# Tuning a nanobody against a Peptostreptococcaceae AAA family ATPase

The starting design is a nanobody (VHH) of 114 residues, modelled against a helical surface of an AAA family ATPase from Peptostreptococcaceae. The target sequence may cover just one domain of that protein. All structures here are computational predictions, and every effect is calculated from the modelled interface rather than measured.

Target sequence: MSKVIMMCGVCGSGKTTFAKKKEKEGFIRISIDEEMWKLYGARGIDYPNDNYEELSSIVESKLQNDIVNYIKEDKNLVIDFSFWNKSTRKYYKNFLEELGADIQLIYLKIDKETLKKRIESRNKNHDANSQFIDEKTFEMYYNGFEEPKDEGEVVITFFDK

Starting nanobody: QVQLVESGGGLVQVGGSLRLSCVVSGSDFRHARVGWYRQAPGKRREMVADILTPVLTDYAGSVKGRFTISRDNAKKTSYLQMNNVKPEDTGVYYCRLDSDDEYWGQGTQVTVSS

Predicted structure:
Amino acid sequence: MSKVIMMCGVCGSGKTTFAKKKEKEGFIRISIDEEMWKLYGARGIDYPNDNYEELSSIVESKLQNDIVNYIKEDKNLVIDFSFWNKSTRKYYKNFLEELGADIQLIYLKIDKETLKKRIESRNKNHDANSQFIDEKTFEMYYNGFEEPKDEGEVVITFFDK
Amino acid sequence: QVQLVESGGGLVQVGGSLRLSCVVSGSDFRHARVGWYRQAPGKRREMVADILTPVLTDYAGSVKGRFTISRDNAKKTSYLQMNNVKPEDTGVYYCRLDSDDEYWGQGTQVTVSS
């Protein structure tokens, strides 16, 4: 039976760092942001922003096929996607349950001020996981985030990452 | 608002083929289960096929091997390919979207004639 971790948290909460630690433990890490970067490069530089929804749809379908194959091979997975809304989390739980996986939703719940500081530091980097986020965009992501409640989530709070 | 619009229905001869389409707006289509249901006069609405991902599909026994459900997430569209149709396939075909709530289209009529 495959163990599958679904990562949940606002930008800057440490989802990718947590997922990479699981990867070192033998989990296969599935990341839509990294796959997009590998295939198409930087959003808004190497392809137009208007193409993002179409390209990410193709990439997500590819990764869903990979997930099916890995679960058939009895592999453990950590899925580092943007699970910011309830309907997407429900969809993936249904998908993974139909495959017979043992699912754990992990919610990294970090206070707003700590998130802001982490984003400011991260903005100095240039990789798939360090997209620049100004304060206005951060406020939009933070306020739009649909916090999991009664979804079987395990809540983790970090003061030091 | 979530809207589902079915099209492609009509008259088809026994043994023929027809392709139904369901275009969805106002939702996160690619993160929802899509289903096709049908209702003949005087009967309950019954499941025909559903699709969760392009590779996770399910079919009613009466249509297995003859019908194929698919989805194009970029176009927010689901298709039902109906091959080798039979008189019992006659009815109104409804698209269903199951996400945080359940949404239905208004239906498209399929009539199989001999």

Numbering runs sequentially along each chain, without an antibody numbering scheme.

All three binder loops reach the target. In CDR1, D28 hydrogen bonds to target T88. Binder R30 forms a salt bridge with target E60, hydrogen bonds to S56 and the backbone of E53, and rests against S57. Binder H31 hydrogen bonds to target E60 and T88 while lying against Y91, and binder R33 pairs with target E98.

CDR2 supplies a more hydrophobic surface. Binder L52 sits against target Y91, N94 and F95, and its backbone hydrogen bonds to Y91. Binder T53 touches target F95, binder V55 meets V68, and binder L56 covers F95 and L99. In CDR3, the backbone of S99 hydrogen bonds to target K90.

Each step makes a change to the binder and compares it with the parent, meaning the best design up to that point.

## Step 1: D101G

The predicted effect of D101G is neutral, so the starting design remains the parent. This CDR3 position has no consistent contact with the target as either aspartate or glycine. The change removes a negative charge and allows the backbone more freedom, but the side chain appears to be too far from the target for its loss to matter.

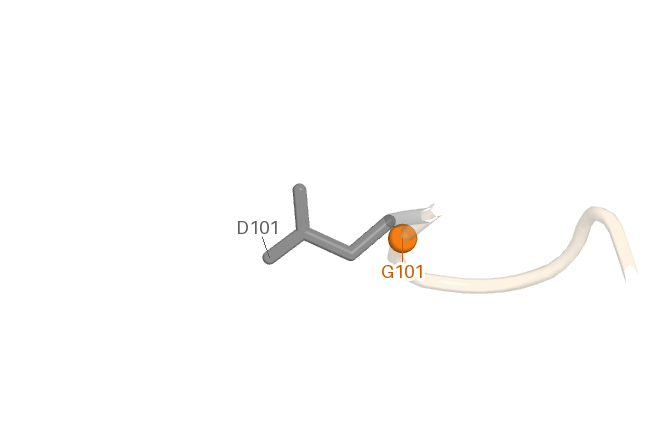
The D101G site, with no target residue near enough to draw; close-ups show the old side chain in gray, the new one in orange and target residues in blue. These views use one predicted model apiece and draw its polar contacts as dashes; the description keeps to bonds found in a majority of the models.

## Step 2: V55Y

V55Y, in CDR2, has essentially no predicted effect and is not kept. The valine leans on target V68, whereas the longer tyrosine lies against target N65 instead. A small hydrophobic contact is exchanged for a ring against a polar side chain, and the two seem to be worth about the same. The position evidently has room for a larger residue, though this one earns nothing extra.

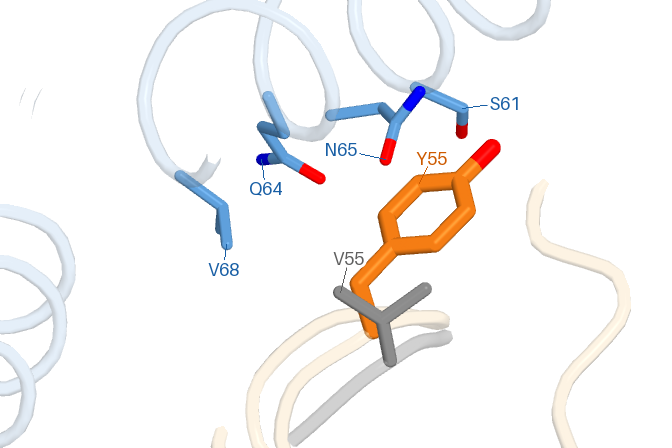
V55Y with target S61, Q64, N65 and V68.

## Step 3: D100M

For D100M the predicted effect is positive, and this variant becomes the parent. The original CDR3 aspartate only grazes target S87 and K90. Methionine settles against both and also reaches target K86.

An acid might seem the natural partner for lysines, but the aspartate forms no salt bridge with them here. Lysine also has a long hydrocarbon stem, which a flexible, nonpolar side chain can lie along. The gain probably comes from replacing a poorly engaged charge with this kind of close contact.

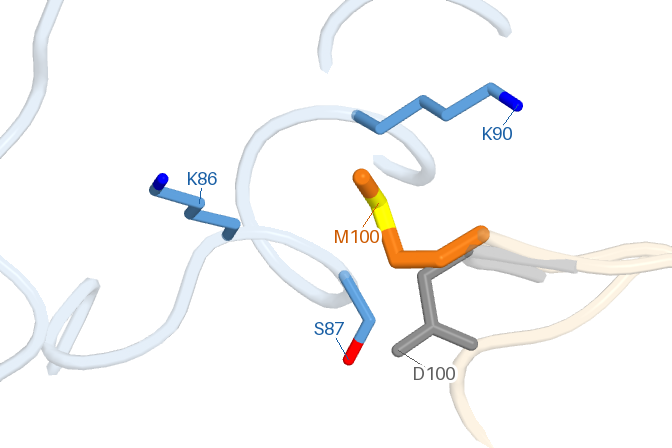
D100M beside target K86, S87 and K90.

## Step 4: P54W

P54W has a strongly negative predicted effect, and the proline stays. In the parent, this CDR2 residue just brushes target S61 and Q64. With tryptophan, the prediction no longer settles on a reliable complex, so there are no new contacts to interpret.

Proline restricts the backbone, and it may be holding the loop in a shape that presents its neighbors to the target. A large indole ring could also be hard to accommodate against the helix. Either would account for the loss.

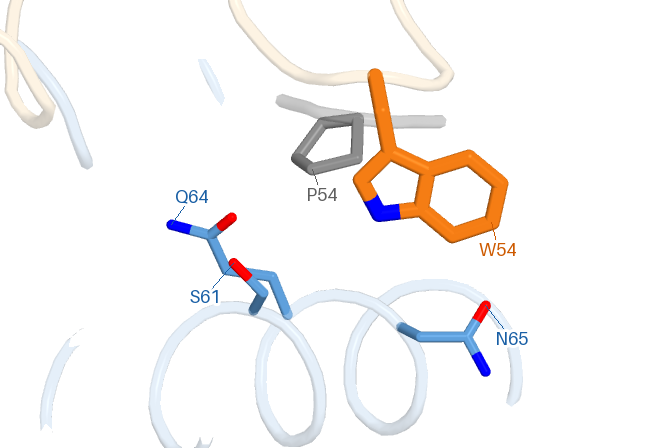
P54W near target S61, Q64 and N65.

## Step 5: H31Y

With H31Y in CDR1, the predicted effect is negative and the parent is unchanged. Histidine hydrogen bonds to both target E60 and T88, and fits against those residues and Y91. Tyrosine keeps that packing, extends it to target Y92 and still hydrogen bonds to E60, but the bond to T88 disappears.

Histidine's compact ring has two nitrogens that can serve separate partners, while tyrosine has a single hydroxyl at the far end of a larger ring. The added surface apparently does not make up for the poorer polar match.

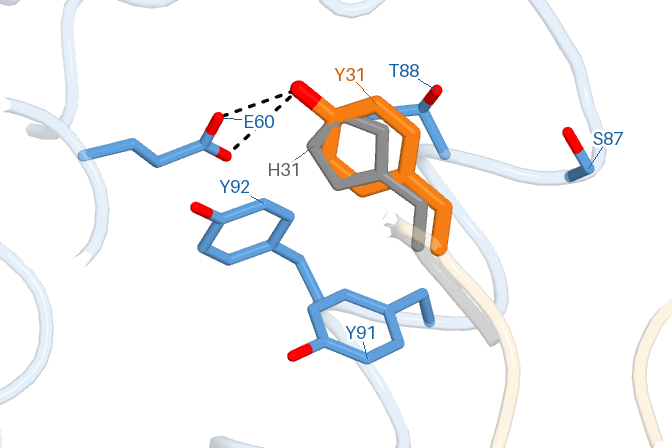
H31Y among target E60, S87, T88, Y91 and Y92.

## Step 6: R30Q

The predicted effect of R30Q is negative, so it is dropped. In this parent, the CDR1 arginine makes salt bridges with target E53 and E60, hydrogen bonds to S56 and the E53 backbone, and lies against S57. Glutamine stays against S57 and hydrogen bonds to S57 and E60, but gives up the charge pairing and the reach to E53 and S56.

Elsewhere, binder T53 loses a contact it has with target Q64 in the parent. The cost may therefore involve a small shift in how the binder sits, and cannot be assigned to the missing charge alone.

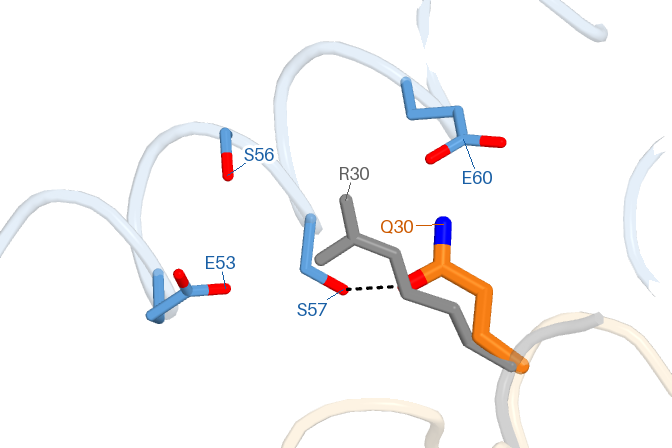
R30Q with target E53, S56, S57 and E60.

## Step 7: A32E

A32E gives a large negative predicted effect and is discarded. The CDR1 alanine makes only glancing contact with target Y91. Glutamate is scarcely more engaged, skimming S87 and Y91, while binder M100 loses its hold on target K90.

A plausible reading is that a longer, charged side chain finds no partner here and disturbs the neighboring CDR3 contact. A residue that hardly touches the target may still need to be small.

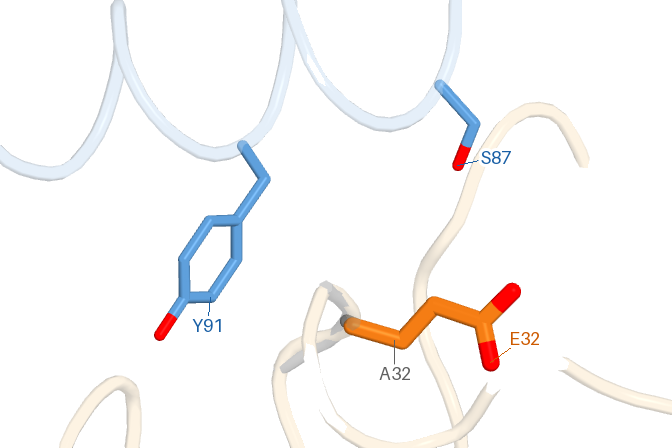
A32E next to target S87 and Y91.

## Step 8: P54F

For P54F, the predicted effect is strongly negative, and the parent stands. Phenylalanine does rest against target S61, where proline only brushes S61 and Q64, so the local contacts do not explain the drop.

Both aromatic replacements at this position fare badly. That fits a role for proline in shaping CDR2, but it also fits a shortage of space, since both residues are bulky.

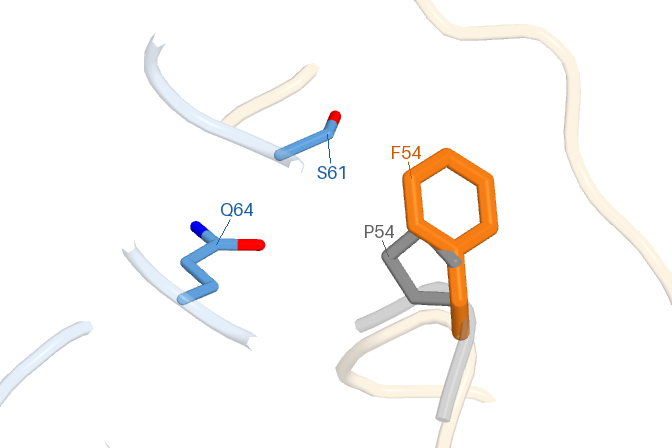
P54F alongside target S61 and Q64.

## Step 9: H31N

The predicted effect of H31N is negative by a wide margin, and histidine is retained. The variant yields no trustworthy binding arrangement. Asparagine can mimic some of histidine's hydrogen bonding, but it is shorter and lacks the ring. It may be unable to span target E60 and T88 while also filling the space beside Y91, which suggests that polarity alone is insufficient here.

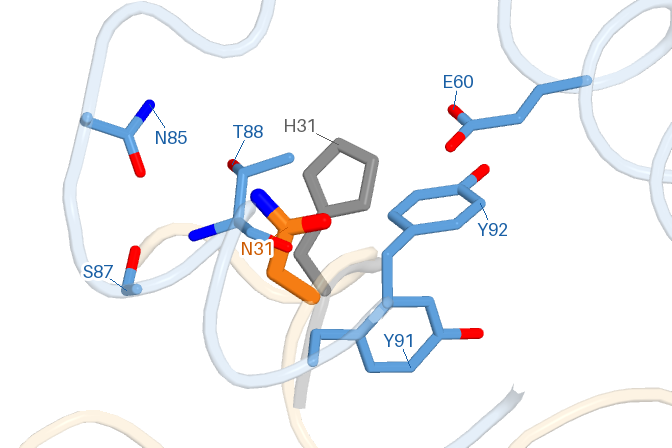
H31N laid onto the parent's pose, with target E60, N85, S87, T88, Y91 and Y92.

## Step 10: R30H

R30H has a large negative predicted effect and is not carried forward. Histidine hydrogen bonds to target S57 and lies against S57 and E60. Arginine's salt bridges are gone, as are its hydrogen bonds to E53 and S56.

The neighbors respond too: binder H31 picks up contact with target Y92, and binder T53 again parts from target Q64. A rigid ring close to the helix may nudge the binder into a less favorable position, although the contacts do not clearly show why it costs so much more than glutamine.

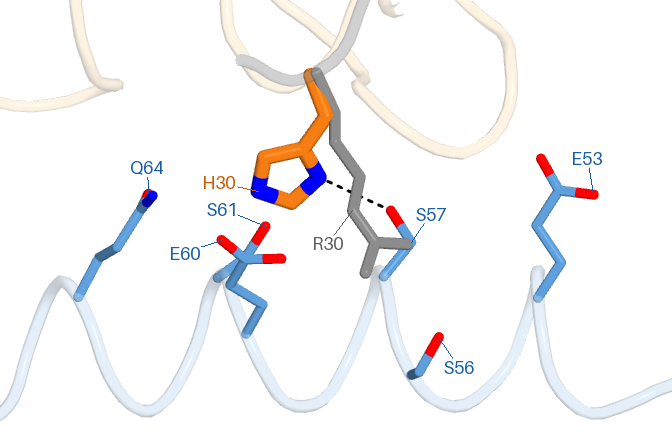
R30H facing target E53, S56, S57, E60, S61 and Q64.

## Step 11: L56Y

With L56Y, the predicted effect is negative, so leucine stays in CDR2. It covers target F95 and L99, a hydrophobic pair well suited to a branched aliphatic side chain. Tyrosine keeps L99, lies against target E98 and hydrogen bonds to the E98 backbone, but no longer touches F95. Covering that exposed phenylalanine appears to be worth more than the new hydrogen bond.

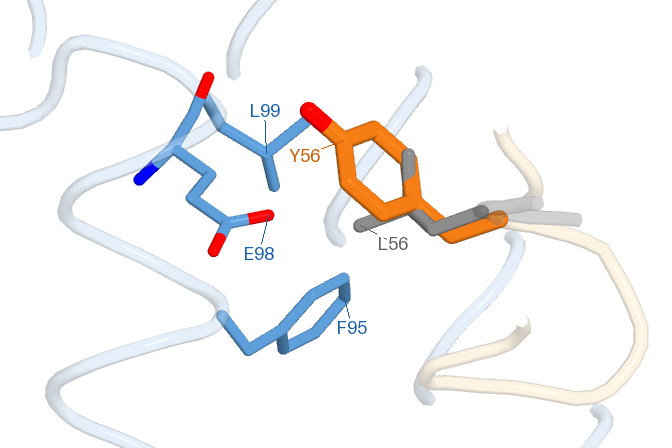
L56Y with target F95, E98 and L99.

## Step 12: H31F

H31F produces a strongly negative predicted effect and is set aside. No dependable pose emerges for this variant. Phenylalanine offers a ring, but its side chain cannot make histidine's hydrogen bonds to target E60 and T88.

The replacements at this position now form a pattern. Tyrosine, with a ring and a polar group, loses less than either asparagine or phenylalanine, each of which has only one of those features. The site seems to want both, in histidine's geometry.

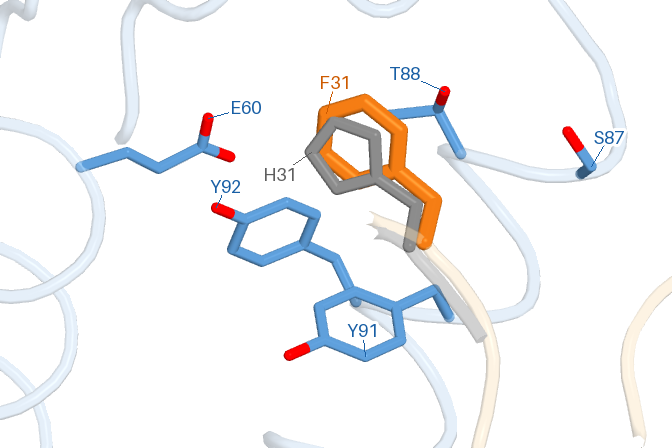
H31F in the region of target E60, S87, T88, Y91 and Y92.

## Step 13: T53D

The predicted effect of T53D is strongly negative, leaving the parent as it is. This CDR2 threonine sits against target Q64 and F95, and with aspartate the complex cannot be placed with confidence. The likely problem is a charged carboxylate beside the face of F95, where it would have to shed water without gaining a positive partner.

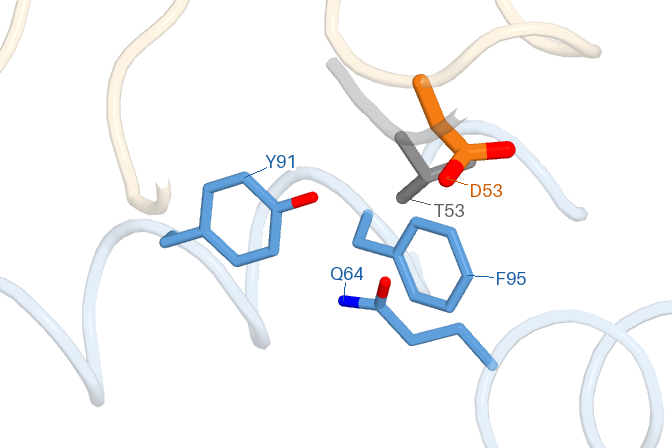
T53D near target Q64, Y91 and F95.

## Step 14: S99N

S99N has a positive predicted effect and joins D100M in the new parent. The CDR3 serine hydrogen bonds to target K90 through its backbone. Asparagine preserves that bond and adds hydrogen bonds to both the side chain and the backbone of target S87. Its amide reaches a little farther than a serine hydroxyl and can both donate and accept.

Binder N73, in the framework, also gains a hydrogen bond to target S61, so some of the benefit may arise away from the changed residue.

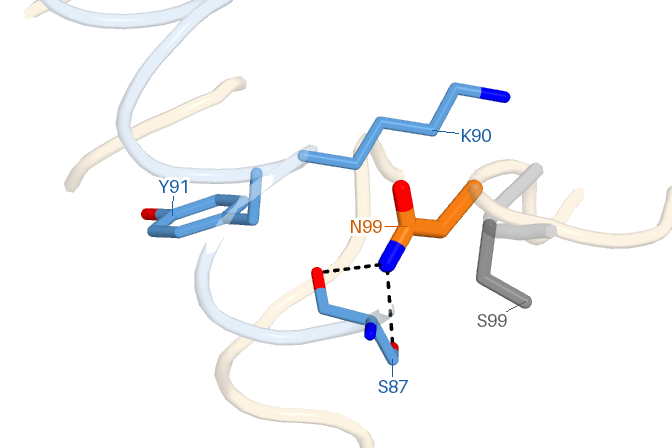
S99N with target S87, K90 and Y91.

## Step 15: N99H

For N99H, the predicted effect is large and negative, and asparagine remains. Histidine makes only marginal contact with target S87, and the hydrogen bonds from this position to S87 and K90 vanish.

The losses spread across the interface: binder H31 no longer bonds to target T88, binder N73 lets go of S61, and binder M100 comes off K90. The ring is probably too bulky or rigid for a spot that accommodates serine and asparagine.

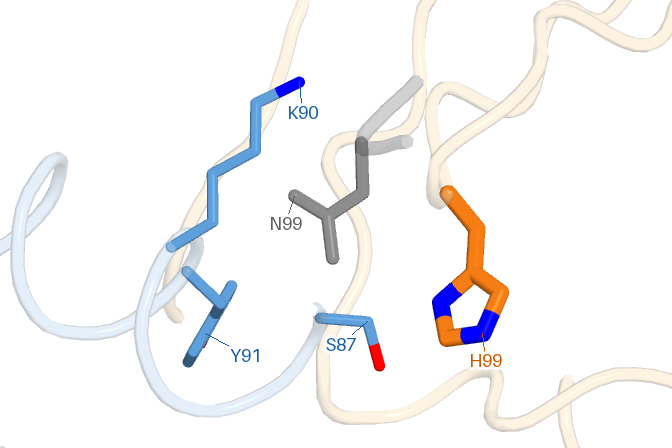
N99H beside target S87, K90 and Y91.

## Step 16: R30N

R30N is about neutral in its predicted effect, so the parent keeps arginine. Here arginine has a salt bridge with target E60, hydrogen bonds to S56, S57 and the E53 backbone, and close contact with both serines. Asparagine retains only a hydrogen bond to S57.

The contacts do not explain why so much can go at so little cost. Asparagine may simply sit here without disturbing its neighbors, but this parent also carries N99, unlike the one used for glutamine and histidine. In this background, at least, the salt bridge looks dispensable.

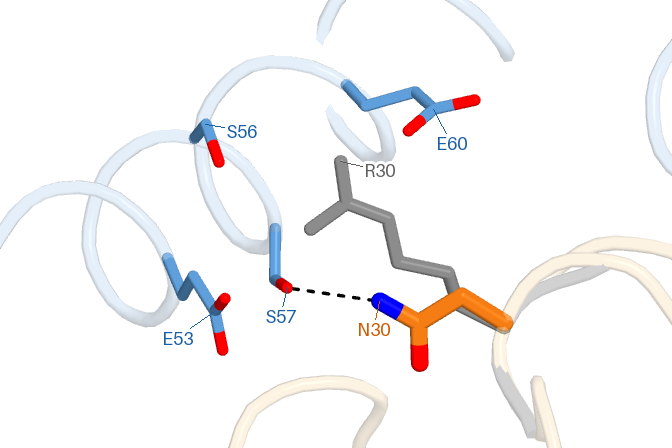
R30N with target E53, S56, S57 and E60.

## Step 17: T53L

The predicted effect of T53L is positive, and the change is kept. Leucine contacts the same target residues as threonine, Q64 and F95, but offers them a larger, fully nonpolar surface. Binder L52 and L56 both gain contact with target E98, while binder N99 loses its hydrogen bond to the S87 side chain and keeps the one to its backbone.

The improvement probably reflects a snugger fit of CDR2 around F95. That agrees with the poor result for aspartate at the same position.

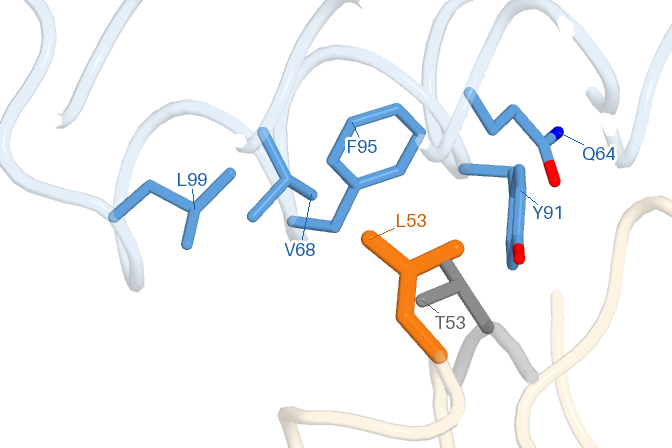
T53L among target Q64, V68, Y91, F95 and L99.

## The final design

The best design carries D100M, S99N and T53L. Its predicted effect relative to the start is strongly positive, and its interface is modelled with confidence.

Final nanobody: QVQLVESGGGLVQVGGSLRLSCVVSGSDFRHARVGWYRQAPGKRREMVADILLPVLTDYAGSVKGRFTISRDNAKKTSYLQMNNVKPEDTGVYYCRLDNMDEYWGQGTQVTVSS

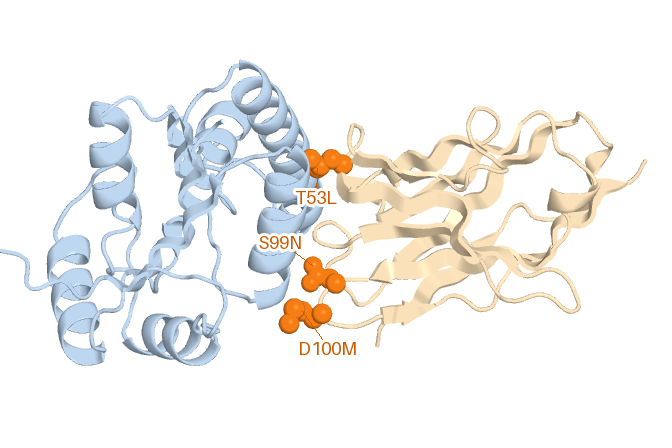
The whole final complex, with the target in pale blue, the binder in pale orange and the side chains that differ from the start as orange spheres.

## What this target wants from a binder

The predictions favor aliphatic cover over the target's F95 patch. Binder L52, L53 and L56 provide it, with V55 against target V68 and R33 pairing with E98 alongside. Aspartate at binder position 53 and tyrosine at 56 are disfavored, whereas 55 tolerates tyrosine. Binder P54 is best left alone, or at least not swapped for a large aromatic.

In CDR1, the models favor histidine at 31, bridging target E60 and T88 while lying against Y91. They prefer alanine to glutamate at 32. Position 30 does well with arginine and, in the background tested, about as well with asparagine, but poorly with glutamine or histidine.

In CDR3, the preferred pairing is a compact amide at 99, hydrogen bonding to target S87 and holding K90 through its backbone, and a flexible nonpolar residue at 100, lying along K86, S87 and K90. Histidine at 99 is one to avoid. Overall, the predictions reward a closer fit at positions already touching the target, and tend to penalize added rings or unpartnered charges that displace existing contacts.